User: The target is a cyanobacterial protein containing an RNA polymerase sigma-70 region 4 domain: MLPDEVVAVECLKGDLRALLEQLPELQGQVMRMRYGIEDGEPMSLTAIGRHLGISRDRVRNLERDGLANLRRRREAVQAYVAS

The starting design is a 69-residue minibinder: SDEEIDEDIILIYLLIFIIEFQILKIKGEASEKIFEKLVKKYKKRLKDRGVDTKKAEEQFKKLKKRLLQ

Modelled complex:
């Protein structure tokens, strides 16, 4: 892998990370685990709750809130996906 | 689940799919075979969430033309 290719990969990872870091801290953490963004498999609500020490219902609400926050950026995310 | 929530889930998995495939392209590991394997992976993730994959399939077809062409 060439050095400029390494920089391009880090930029792509940085864009995804920056998008999630705009969420409240716990919301972003739940979203990363729920969707397997940190190179892991997507986790169930129960598994996330066990890992974070919070109820499954709270994890569900945090995911819902995280999706709603990303929806407000939907046009920018959709344009990125389409490009 | 609401259709709006399903569309949000599709959108985030498509974003993750694009980033994963683009990383493989940079590494010189991308191919049509690998593309289709990744499509199957993310369709399974959508199905595991109970999301109808019809809309996602249209997006995967568009992405195939853009990312492999």
């Amino acid at each position: 892998m060439l050095p400029d290719e390494v920089v391009a990969v880090e930029c792509l990872k940085g864009d995804l990370r920056a998008l999630l870091e705009q969420l409240p801290e716990l919301q972003g953490q739940v979203m990363r685990m729920r969707y397997g963004i940190e190179d892991g498999e997507p986790m169930s609500l129960t598994a996330i709750g066990r890992h974070l020490g919070i109820s499954r219902d709270r994890v569900r609400n945090l995911e819902r809130d995280g999706l709603a926050n990303l929806r407000r950026r939907r046009e920018a995310v959709q344009a990125y996906v389409a490009s | 689940s609401d259709e709006e929530i399903d569309e949000d889930i599709i959108l985030i998995y498509l974003l993750i799919f694009i980033i994963e495939f683009q990383i493989l392209k940079i590494k010189g590991e991308a191919s049509e075979k690998i593309f289709e394997k990744l499509v199957k992976k993310y369709k399974k993730r959508l199905k595991d969430r109970g999301v109808d994959t019809k809309k996602a399939e249209e997006q995967f077809k568009k992405l195939k033309k853009r990312l492999l062409q």

Where do they meet?

Model: Binder helix 1 lies along a largely hydrophobic target surface that includes V9, L16, Y35, V77, Y80 and V81, bordered by R71 and R74. Helix 2 reaches target R34, E41 and E63, and helix 3 meets the target's C-terminal end. All structures and binding effects here are computed by a model rather than measured.

User: What does I19F do in the first trial?

Model: Binder I19, in helix 1, rests against target L16 and Y80. The substitution is predicted to be neutral, so the parent sequence stays. The phenylalanine touches target K13 and L16, perhaps trading one contact for an equivalent one.

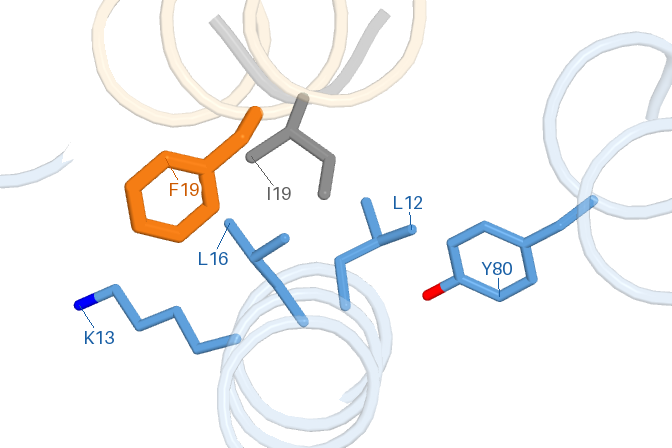
I19F beside target L12, K13, L16 and Y80, with the old side chain gray, the new one orange and target residues blue. The close-ups each come from a single predicted structure, whose polar contacts are dashed; the text goes by what most predictions agree on, which may be fewer bonds.

User: And K27L with R49Y?

Model: Binder K27 touches target M1. Binder R49, in helix 2, lies against the like-charged target R34, hydrogen-bonds to Y35 and forms a salt bridge with E63. The pair ranks far worse. No reliable pose emerges, so blaming the loss of arginine's polar contacts is only a guess.

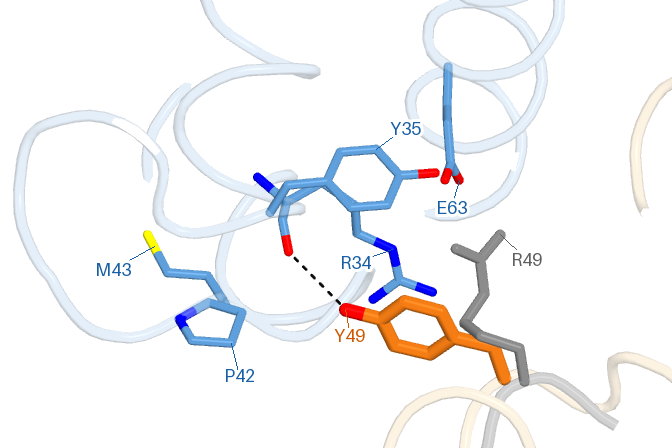
R49Y with target R34, Y35, P42 and E63.

User: What about I19V with R49N?

Model: Binder I19 contacts target L16 and Y80, and binder R49 meets target R34, Y35 and E63. The variant is predicted to bind more weakly. Its placement is uncertain, but both shorter side chains may fail to reach their partners.

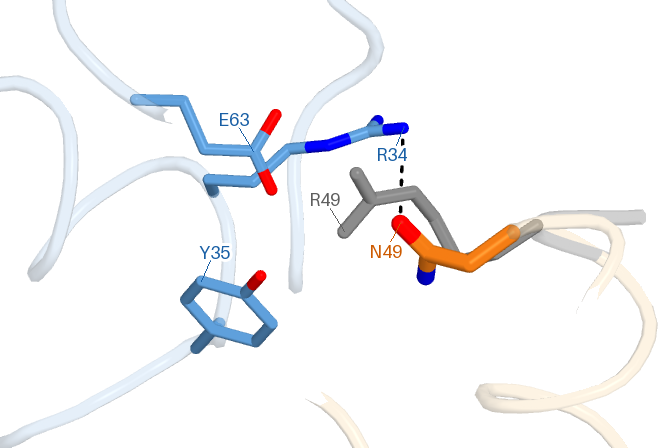
R49N with target R34, Y35 and E63.

User: How do E7Y and L11S fare?

Model: In helix 1, binder E7 pairs with target R74, while binder L11 sits against target V77, Q78 and V81. The ranking hardly moves, and neither is kept. The tyrosine only grazes target R74, which the serine now contacts. Target V81 also loses its contacts with binder L14 and I18 but gains one with binder Q59, which may partly compensate.

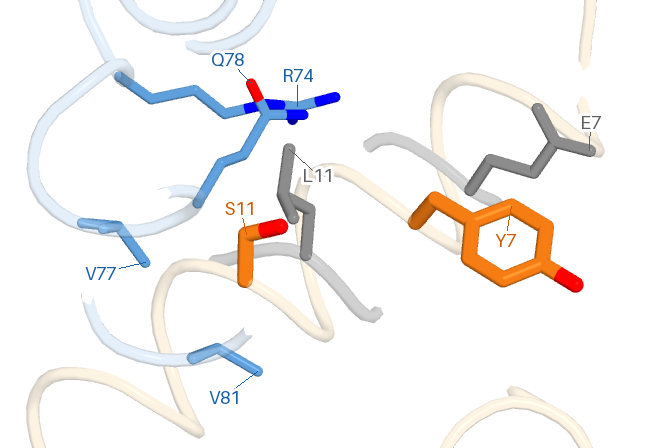
L11S and E7Y with target R74, V77, Q78 and V81.

User: What happens with I9F and I26F?

Model: Binder I9 touches target Y35, and binder I26, farther along helix 1, nestles among target M1, E5, A8 and V9. Together the substitutions are predicted to be strongly deleterious. The complex has no dependable geometry, though one or both rings may be too bulky.

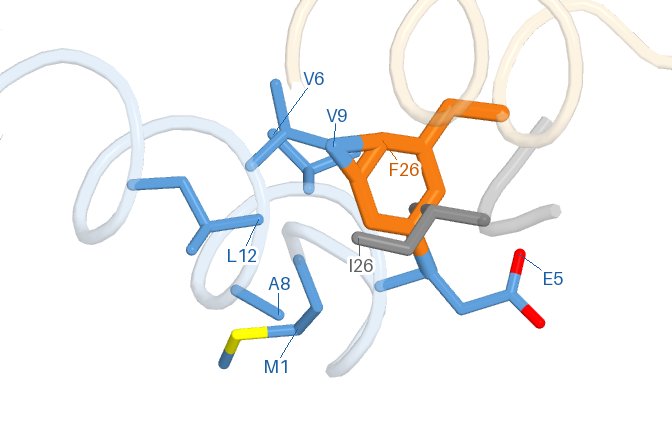
I26F with target M1, E5, A8 and V9.

User: And E7Q with I23E?

Model: Binder E7 has its salt bridge to target R74, and binder I23 touches target V9. This trial ranks about level with the parent sequence, which stays. The glutamine scarcely reaches target R74, but the new glutamate pairs with target K13, so one salt bridge may replace another.

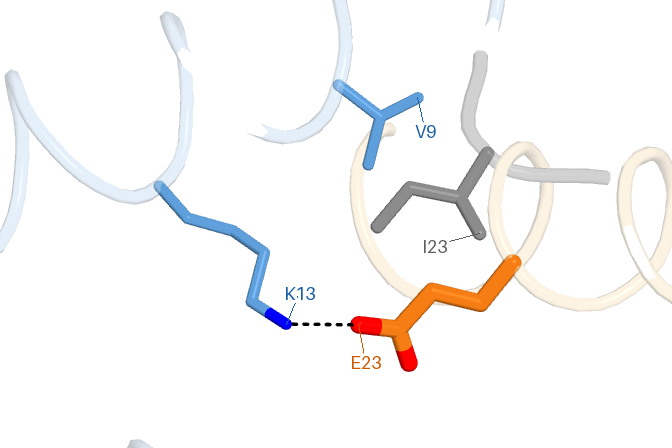
I23E with target V9 and K13.

User: What of I5R with I9L?

Model: Binder I5 only brushes target L67 and R71, while binder I9 leans on target Y35. The variant ranks worse, and its pose is unresolved. Arginine might be repelled by target R71, or leucine might fit Y35 less well.

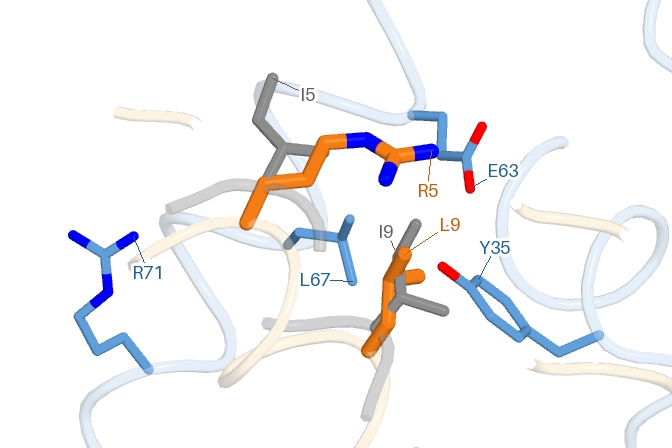
I9L and I5R with target Y35, E63, L67 and R71.

User: How about R45N with R66K?

Model: Binder R45, in helix 2, pairs with target E41 and touches P42. Binder R66, in helix 3, hydrogen-bonds to the backbone of target A82. Predicted binding is weaker. New contacts cannot be assigned, but asparagine lacks the charge for a salt bridge and lysine offers fewer hydrogen bonds, and either could matter.

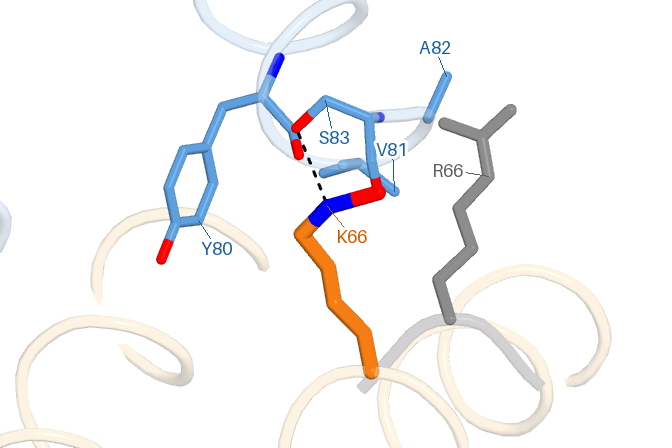
R66K with target Y80, V81, A82 and S83.

User: What does L11F do?

Model: Binder L11 contacts target V77, Q78 and V81. The variant is predicted to bind far more tightly and becomes the parent sequence. The ring keeps those partners and adds target R74, while binder L15 gains target V81 and binder I26 gains target V6. The broader side chain probably fills this patch better, covering both the valines and the nonpolar stem of the arginine.

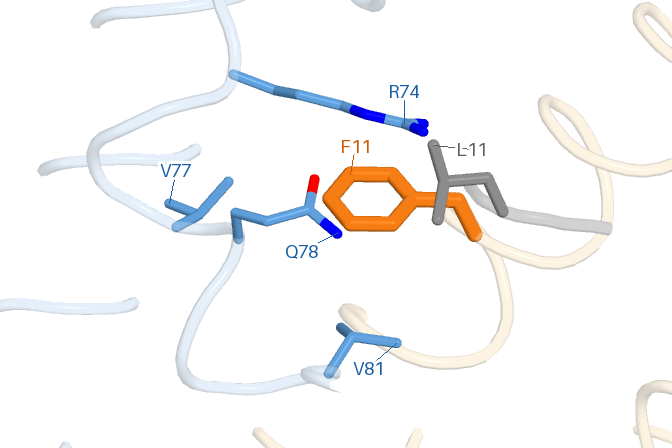
L11F with target R74, V77, Q78 and V81.

User: And K62L?

Model: Binder K62, in helix 3, has no lasting contact with the target. The substitution ranks worse. Leucine finds no partner either. Elsewhere, binder Q22 and R66 gain contacts with target Y80, but binder E4 loses a salt bridge to target R71 and binder L15 leaves target V81. The effect may be indirect, through a shift in how the binder sits.

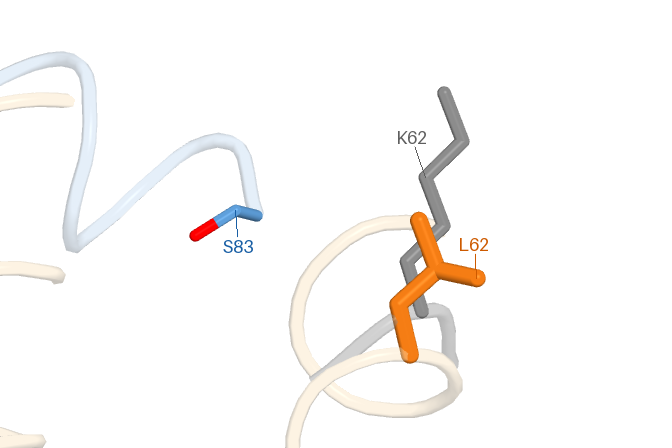
K62L with target S83.

User: What about F11Q with R45K?

Model: Binder F11 covers target R74, V77, Q78 and V81, and binder R45 pairs with target E41. The combination is predicted to be highly deleterious, with no trustworthy pose. A polar amide plausibly suits the valine patch poorly, although the lysine may contribute too.

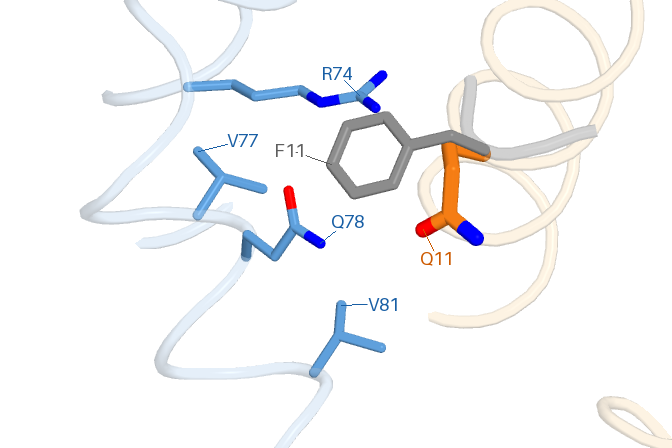
F11Q with target R74, V77, Q78 and V81.

User: How do Y13V and R49I fare?

Model: Binder Y13 and R49 both contact target Y35, and the arginine also meets target R34 and E63. This trial ranks far worse. The valine hardly reaches target Y35, the isoleucine holds no steady contact, and binder R45 loses its salt bridge to target E41. Loosening this whole patch likely outweighs new contacts with target L67 and L70.

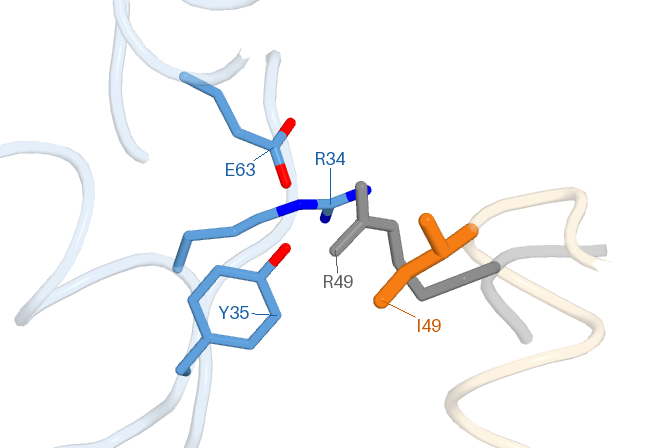
R49I with target R34, Y35 and E63.

User: And K33E with R49H?

Model: Binder K33, in helix 2, has no stable target partner, while binder R49 meets target R34, Y35 and E63. The pair ranks far better, and both join F11 in the parent sequence. The histidine lies against target R34 and Y35 without arginine's hydrogen bond or salt bridge, and binder I12 gains target L70. The glutamate stays out of contact. Histidine may fit more comfortably, or glutamate may help through overall charge, but this trial cannot separate them.

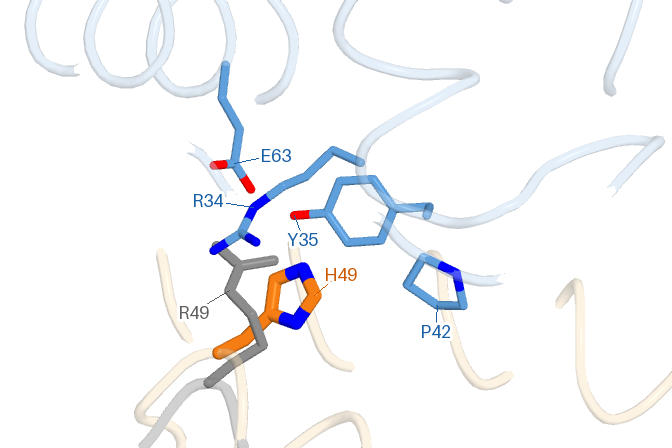
R49H with target R34, Y35, P42 and E63.

User: What does H49K do?

Model: Binder H49 rests on target R34 and Y35. The substitution is predicted to be neutral, so histidine stays. Lysine keeps both contacts and hydrogen-bonds to the backbone of target R34, perhaps offsetting their like charges. Removing positive charge here is therefore unlikely to explain the previous gain alone.

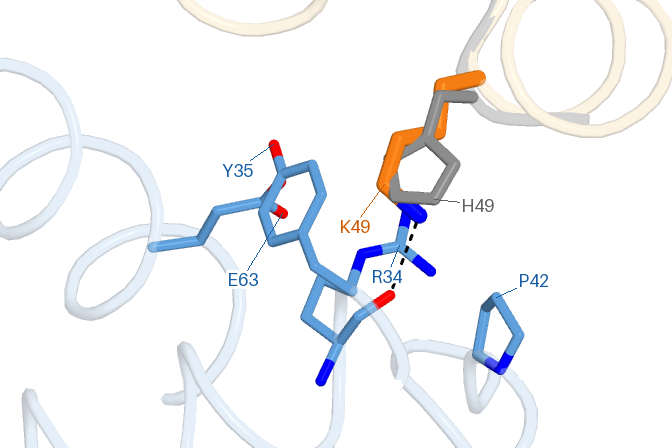
H49K with target R34, Y35, P42 and E63.

User: How about E4D with R66F?

Model: Binder E4, early in helix 1, forms a salt bridge with target R71, and binder R66 now hydrogen-bonds to the backbone of target Y80 and V81. The variant is predicted to bind far more weakly. The shorter aspartate barely reaches target R71, the phenylalanine rests on target S83, and binder I12 loses target L70. Lost polar anchors are the likely cause, in unknown shares.

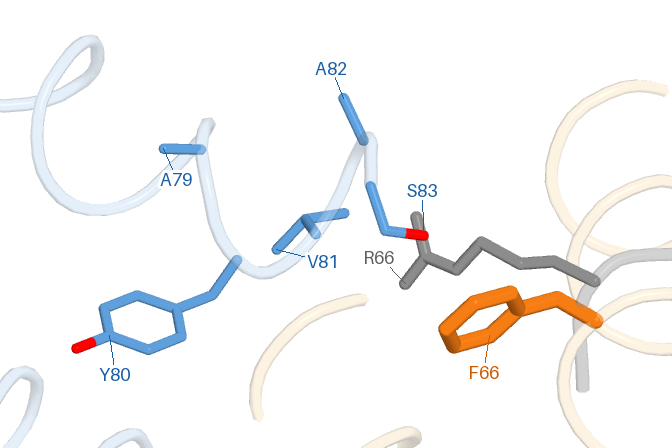
R66F with target Y80, V81, A82 and S83.

User: And F11V with R66M?

Model: Binder F11 spans target R74, V77, Q78 and V81, while binder R66 holds the nearby target backbone. The result ranks far worse. Valine retains only target V77, and methionine merely skims target Y80. Binder E7 gains a salt bridge to target R74, apparently too little to replace the ring and the hydrogen bonds.

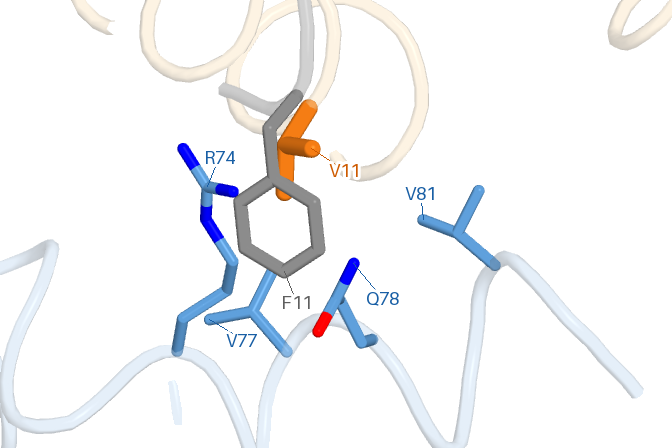
F11V with target R74, V77, Q78 and V81.

User: Which design ranks best overall?

Model: The one carrying L11F, K33E and R49H, which ranks far better than the start and has a confidently predicted interface: SDEEIDEDIIFIYLLIFIIEFQILKIKGEASEEIFEKLVKKYKKRLKDHGVDTKKAEEQFKKLKKRLLQ

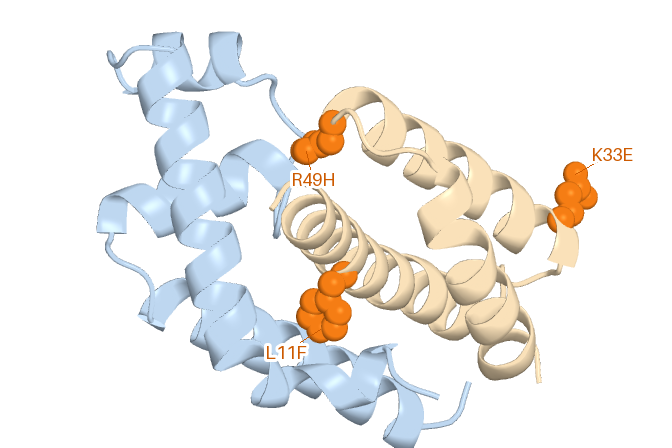
The final complex, with the target pale blue, the binder pale orange and side chains that differ from the start as orange spheres.

User: What does this target want from a binder?

Model: The predictions favor a hydrophobic face on binder helix 1. The clearest preference is phenylalanine at position 11, against target R74, V77, Q78 and V81. Binder I9, I12, Y13 and I16 surround target Y35, and binder I26 covers the target's N-terminal end. Binder positions 7, 19 and 23 appear to tolerate some change.

Around that face, they favor acidic binder E4 and D8 facing target R71 and R74, binder R45 opposite target E41, and binder R66 donating hydrogen bonds to the target's C-terminal backbone. With binder E33 present, histidine or lysine suits position 49.

They disfavor leucine at binder position 62. On the less certain evidence of paired substitutions, they also argue against replacing F11 with a small or polar residue, putting rings at both 9 and 26, stripping contacts from target Y35, and giving up the polar anchors at binder positions 4, 45 and 66.